Fitting a minibinder to a DUF6883 protein

The surface covered by this binder lay on a DUF6883 domain-containing protein from Sphingomonas. It comprised strands bearing both hydrophobic and charged side chains, together with neighbouring helices and loops.

Target sequence: MIGLPGIRVVEIAKVEAYLLNRDHPTGRAKATFFGRFGYDSSDPIAFAVALDRHGATRPIVRTSSNAYGIKHEVRCSLETPDGRNPCIVTIWLQPDGEAGCRLVTAYPADHR

Starting sequence of the 63-residue minibinder: MSEENRKEFKRLLDEFWRTLDPDYETAAVNFLMTLSEEEAEELLKEFPDDSEVVKYRYYQHLQ

The predicted pose of the binder on its target:
Amino acid sequence: MIGLPGIRVVEIAKVEAYLLNRDHPTGRAKATFFGRFGYDSSDPIAFAVALDRHGATRPIVRTSSNAYGIKHEVRCSLETPDGRNPCIVTIWLQPDGEAGCRLVTAYPADHR
Amino acid sequence: MSEENRKEFKRLLDEFWRTLDPDYETAAVNFLMTLSEEEAEELLKEFPDDSEVVKYRYYQHLQ
């Protein structure tokens, strides 16, 4: 299946405070990774747009449900300013009773 | 595996998915770091879909 249809929400506060925040306790490694490819806190909107495009255009590789809604896992290539386009995972949640998906998190798809 | 540890990890995961607040992701990772590596891996395996969001960070701490 190609990408999540409909509305996707990428909260700028999550991008600024967590995903690109090199001082965040659990987000620091993610922020360092994304910064290596050209995304940093100086332009959080560019990163949010890239994450939205990832969710919109990359394959949904897993769908499941929990008590809070339907989860979607999307992989792989994230468009980056430096063109290296690393493989990442974006996780999305469609809460029960809502039409759109919200970005839960994003991280490298590096499996050992 | 302690039943208390399973309940606490599940509670943190459930709160994370309910709120999408990264502080619960942090708490879940920190909780796993208090356990033996064997028990932490057992918990990650028991909740493979729900714990995927914390798995990357947990192994980062081990590296």

All structures and effects on binding were computational judgements of a modelled interface, not measurements. Each trial altered the parent sequence, meaning the best design up to that point, and was compared with it.

Trial 1 made E52V/Q63M, in the binder's fourth helix and at its terminus. Neither original residue had assignable contacts, because the starting design could not be placed reliably on the target. The variant was expected to be a weaker binder. It too lacked a dependable placement, leaving no structural explanation.

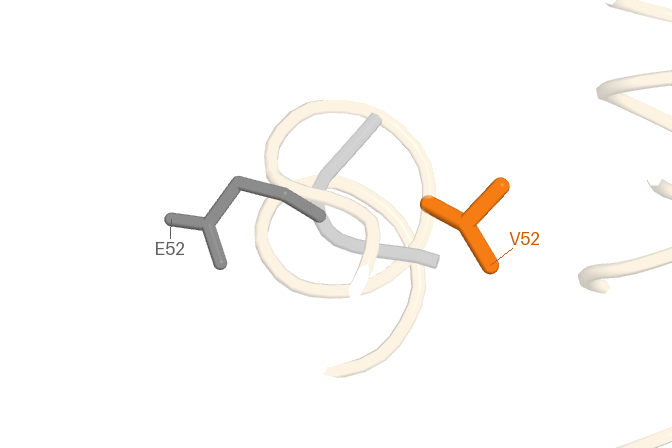
E52V, with the old binder laid onto the new pose, the old side chain gray and the new one orange; target residues, otherwise blue, were too distant to draw. Here and below, any dashes link polar atoms that lie close in one sampled model; the text goes by what most predictions agree on, which may be fewer bonds.

Trial 2 made E52R/R57P, both in helix 4 of the same unplaced design. This pair was expected to give a far stronger binder and became the parent sequence. Binder Arg52 formed a salt bridge with target Glu73 and lay against target Arg62 despite their like charges, while binder Pro57 met target Thr26. Reversing the charge near Glu73 may have helped, but neither substitution was tested alone.

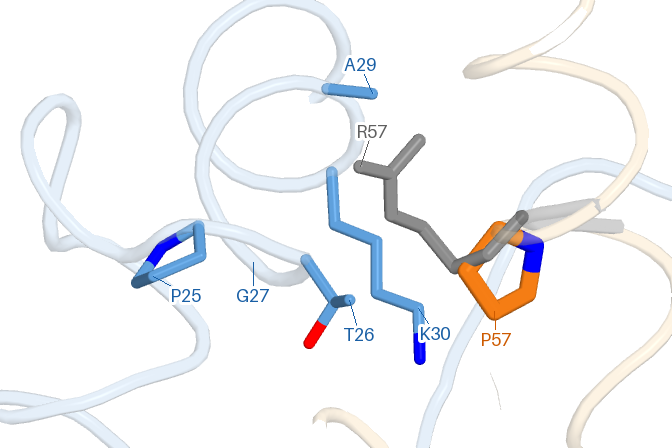
R57P beside target Pro25, Thr26, Gly27, Ala29 and Lys30.

In trial 3, W17F/V53N changed a helix 1 tryptophan that rested on target Tyr68, Lys71, Leu93 and Val104, and a helix 4 valine that touched target Ile91 and Thr105. A much weaker binder was expected. The variant had no reliable placement, plausibly because a smaller ring and a polar amide covered this largely hydrophobic patch poorly.

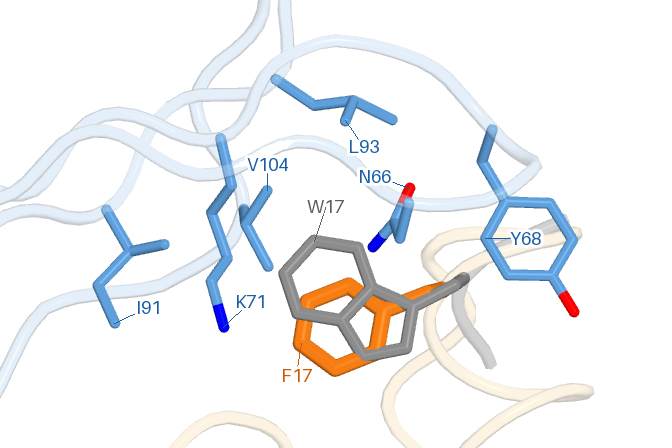
W17F among target Tyr68, Lys71, Ile91, Leu93 and Val104.

Trial 4 combined R18M/D49E. Binder Arg18, in helix 1, touched target Tyr68, and the binder's loop residue Asp49 made salt bridges to target Arg62 and Lys71 and a hydrogen bond to Ser64. The result was expected to be a weaker binder. Met18 still touched Tyr68. Glu49 kept the Arg62 bridge but lost Ser64 and held Lys71 only through a backbone hydrogen bond, suggesting that the longer acid fitted less well.

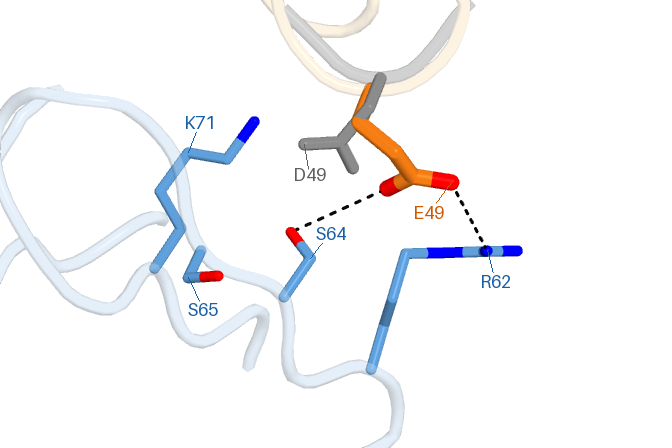
D49E near target Arg62, Ser64, Ser65 and Lys71.

Trial 5 introduced F16Y/T26V. In the binder, Phe16 of helix 1 touched target Val104, while Thr26 of helix 2 lay against target Pro25 and Thr26, hydrogen bonding to the latter. The variant was expected to be a stronger binder, and both substitutions were carried forward. Tyr16 only grazed target Tyr18, Val104 and Thr105. Val26 kept the packing without the hydrogen bond, and binder Glu25 gained packing against target Thr26. A better fit along this target loop may have contributed.

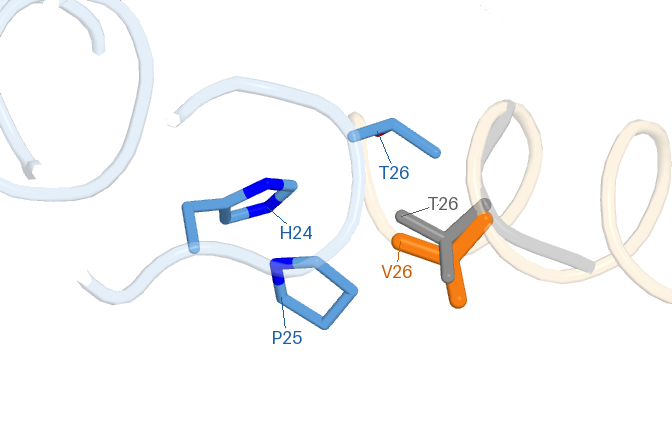
T26V beside target His24, Pro25 and Thr26.

Trial 6, D49L, replaced the binder aspartate that linked target Arg62, Ser64 and Lys71. The prediction was for a far weaker binder, and no trustworthy complex emerged. Leucine roughly matches aspartate in shape, so the loss of charge and hydrogen bonding was the likely cause.

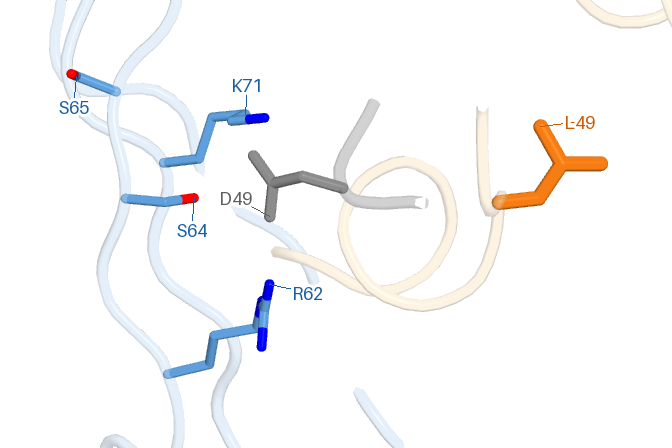
D49L, laid onto the earlier design's pose, near target Arg62, Ser64 and Lys71.

Trial 7 made E25M/P57T. Binder Glu25, in helix 2, packed and hydrogen bonded with target Tyr18 and Thr26 and formed a salt bridge with Lys30; binder Pro57 touched target Thr26. This design was expected to be a much weaker binder. Thr57 preserved its contact, but Met25 touched only target Thr105, and packing elsewhere against target Pro25, Thr26 and Ala29 was lost. Removing the glutamate's polar bonds probably loosened this region.

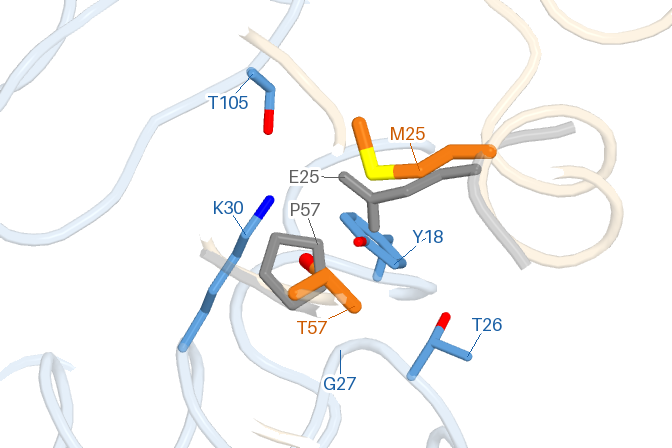
E25M/P57T with target Tyr18, Thr26, Lys30 and Thr105.

In trial 8, Y16F reverted the binder tyrosine that brushed target Tyr18, Val104 and Thr105. A far weaker binder was expected. Phe16 settled against Val104, while binder Pro22 lost contact with target Lys14. The hydroxyl thus appeared to matter in this parent sequence, although its sparse contacts did not show why.

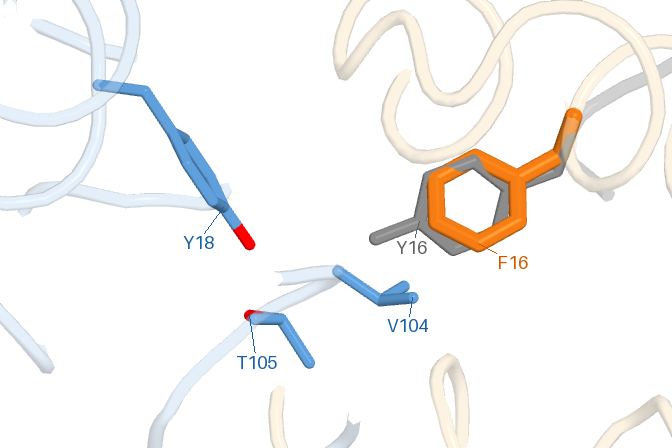
Y16F near target Tyr18, Val104 and Thr105.

Trial 9, E25S, shortened the binder side chain that engaged target Tyr18, Thr26 and Lys30. The serine variant was expected to be a weaker binder. It retained only the hydrogen bond to Thr26, and binder Asp49 lost target Ser64 and Lys71. A new hydrogen bond from binder Asp23 to target His24 apparently did not compensate.

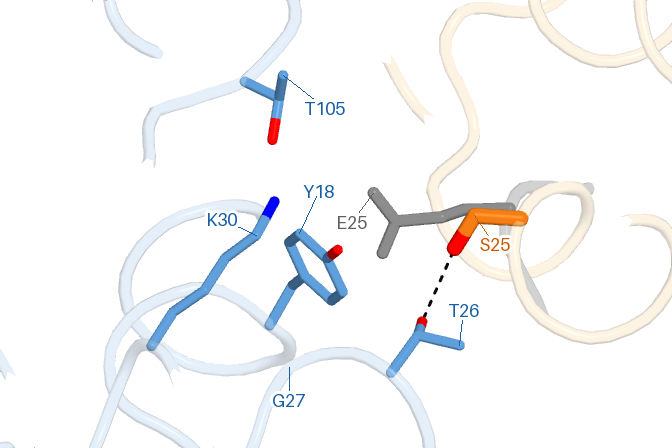
E25S with target Tyr18, Thr26 and Lys30.

Trial 10 tested R52W, at the binder arginine that paired with target Glu73 beside Arg62. It was expected to yield a much weaker binder. Trp52 spread over target Arg62, Lys71, Glu73 and Ile91, but the salt bridge vanished and binder Asp49 again lost Ser64 and Lys71. Added bulk seemed a poor exchange for these polar interactions.

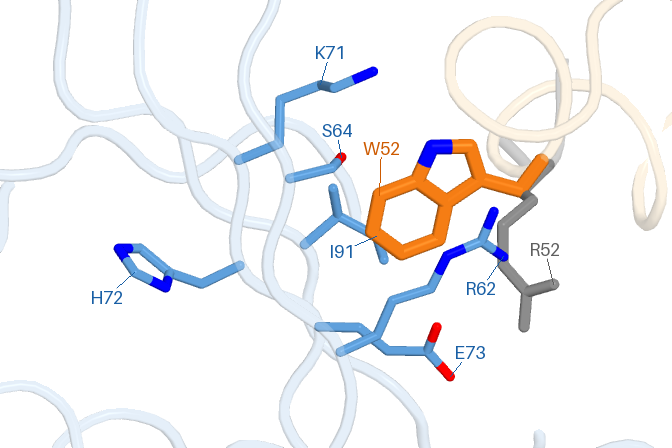
R52W among target Arg62, Lys71, Glu73 and Ile91.

Trial 11 made H61Y, late in helix 4, where the histidine touched target Thr26. Expected binding was about the same. Tyr61 lay against target Pro25 and hydrogen bonded to its backbone, while binder Tyr56 lost target Ala29, so gains and losses may have cancelled. The parent sequence was retained.

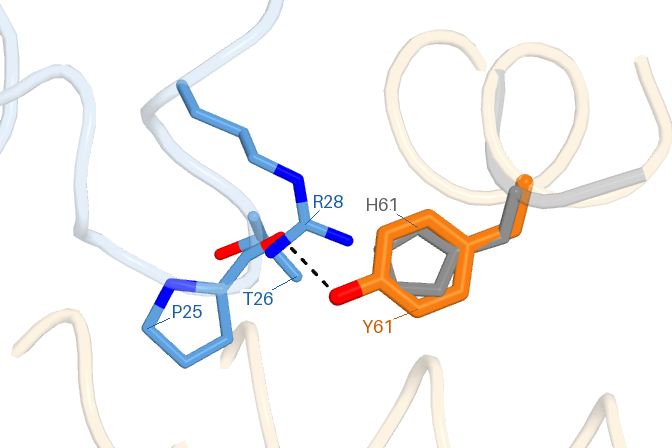
H61Y near target Pro25, Thr26 and Arg28.

In trial 12, Y16N/Y59E replaced two binder tyrosines, one skimming target Tyr18, Val104 and Thr105, the other reaching from helix 4 to target Arg112. The pair was expected to make a far weaker binder. Neither new residue held a steady contact, suggesting that shorter polar side chains could not stand in for the rings, even with an acid available to the arginine.

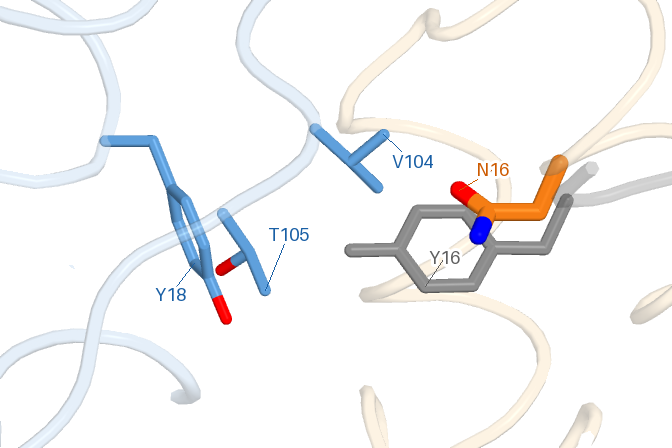
Y16N near target Tyr18, Val104 and Thr105.

Trial 13 combined P22D/Y56W. Binder Pro22, in helix 2, touched target Lys14 and Tyr18, and binder Tyr56, in helix 4, sat among target Ala29, Lys30, Tyr107, Pro108 and His111. A weaker binder was expected. Asp22 added a salt bridge to Lys14, but Trp56 lost His111, and binder Glu25 and Pro57 no longer packed against target Thr26. The larger ring may have displaced its neighbours.

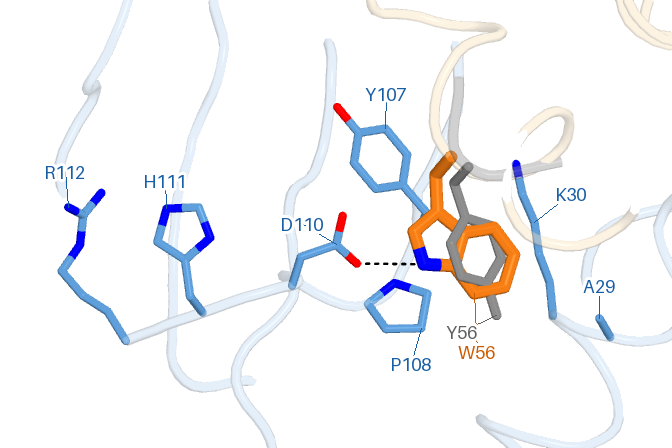
Y56W among target Ala29, Lys30, Tyr107, Pro108 and His111.

Trial 14, E25V/V26Y, altered the binder glutamate bonded to target Tyr18, Thr26 and Lys30 and the adjacent valine resting on target Pro25 and Thr26. The variant was expected to be a much weaker binder and could not be positioned with confidence. Lost polar bonds, crowding by tyrosine, or both could have been responsible.

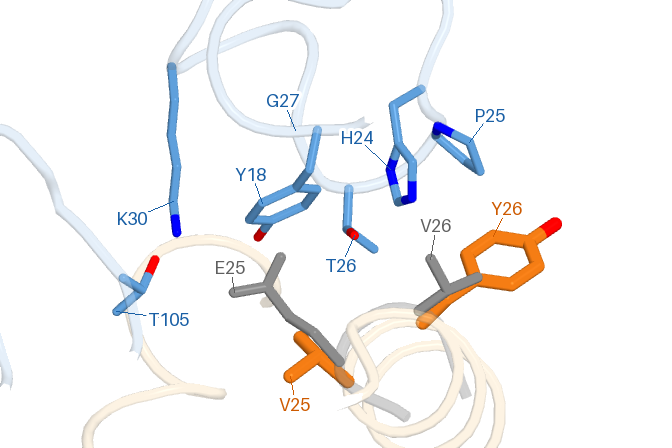
E25V/V26Y with target Tyr18, Pro25, Thr26 and Lys30.

Trial 15 made H61M, again replacing the binder histidine next to target Thr26. This design was expected to be a stronger binder and became the parent sequence. Met61 made only glancing contact with target Pro25. A flexible, nonpolar side chain may have suited this edge, but the contacts did not explain the gain.

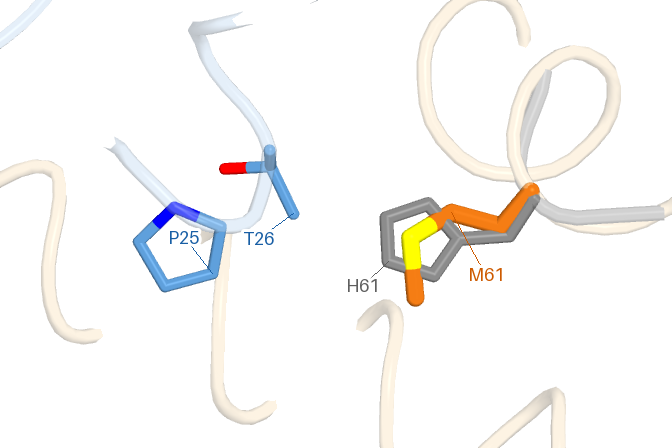
H61M beside target Pro25 and Thr26.

In trial 16, V26T/Y59K changed the binder valine on target Pro25 and Thr26 and the tyrosine on target Arg112. The expectation was a weaker binder. The restored threonine regained its hydrogen bond to target Thr26, but Lys59 found no lasting partner, binder Glu25 lost packing against target Thr26, and binder Tyr56 lost target His111. Either substitution could have accounted for the decline.

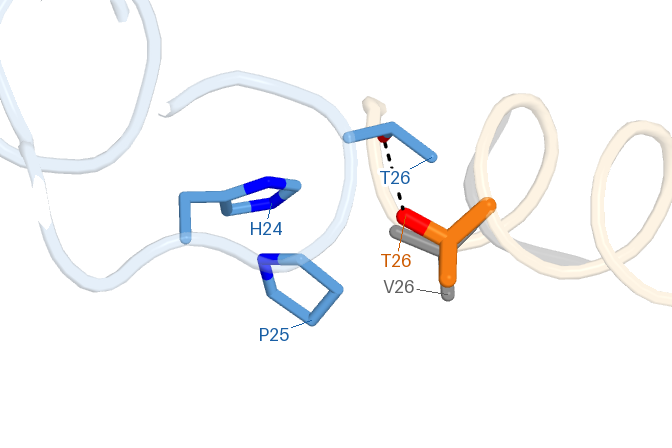
V26T beside target His24, Pro25 and Thr26.

Trial 17, V29L, enlarged a helix 2 valine that touched target Thr26. It was expected to produce a far weaker binder. Leu29 still reached that threonine, but binder Glu25 and Pro57 stopped packing against it, and binder Tyr59 lost target Arg112. The extra carbon probably wedged apart a closely fitted region.

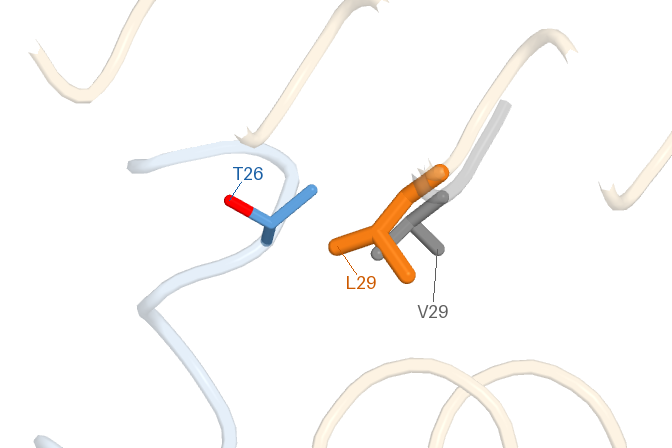
V29L beside target Thr26.

Trial 18 made E25F alone, at the binder's link to target Tyr18, Thr26 and Lys30. A much weaker binder was expected, with no reliable docking position. Phenylalanine could supply neither the hydrogen bonds nor the salt bridge, and their loss, in whole or part, fitted every replacement tried here.

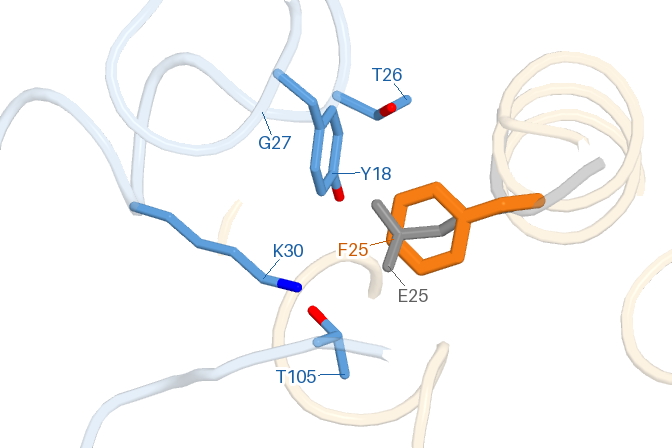
E25F with target Tyr18, Thr26, Lys30 and Thr105.

Trial 19 introduced Y56W/P57R, at the binder tyrosine among target Ala29, Lys30, Tyr107, Pro108 and His111 and the proline on target Thr26. The variant was expected to be a far weaker binder. Trp56 again lost His111. Arg57 kept Thr26 and hydrogen bonded to the backbone of target Pro25, but approached target Arg28. Binder Trp17 and Tyr59 also lost target Val104 and Arg112, respectively. Charge repulsion may have compounded a poorer fit of the ring.

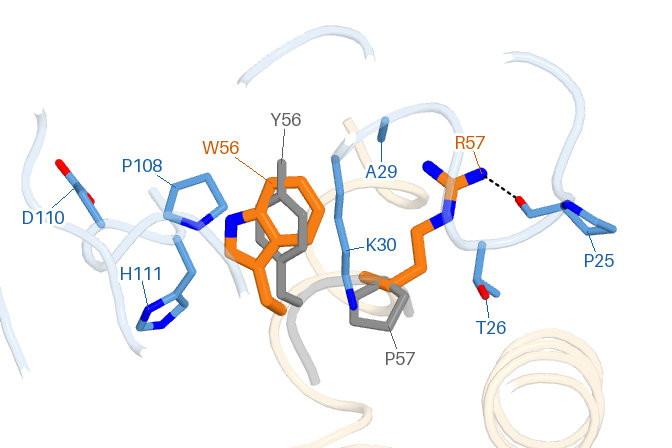
Y56W/P57R with target Pro25, Thr26, Ala29, Lys30, Pro108 and His111.

The best design overall came from trial 15 and carried F16Y/T26V/E52R/R57P/H61M. It had a confidently predicted interface and was expected to be a far stronger binder than the starting design.

Final sequence: MSEENRKEFKRLLDEYWRTLDPDYEVAAVNFLMTLSEEEAEELLKEFPDDSRVVKYPYYQMLQ

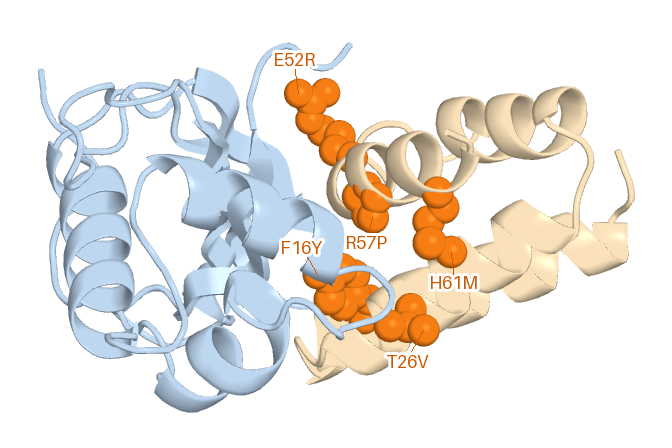
The final complex, with the target pale blue, the binder pale orange and side chains that differ from the start as orange spheres.

The predictions favored a binder that covered the target's hydrophobic strand residues with Trp17 and Val53 and matched the charges beside them, with the short acid Asp49 facing target Arg62 and Lys71, and Arg52 facing target Glu73. They favored Glu25 as a polar anchor to target Tyr18, Thr26 and Lys30, with the binder's compact Val26, Val29 and Pro57 around that same threonine. Tyrosines at binder positions 16, 56 and 59 and methionine at 61 completed the preferred set, although positions 17, 26, 53, 56, 57 and 59 were changed only in pairs. The predictions disfavored removing either anchoring acid, trading the salt bridge at position 52 for aromatic bulk, and crowding the target's Thr26 loop with larger side chains from helix 2.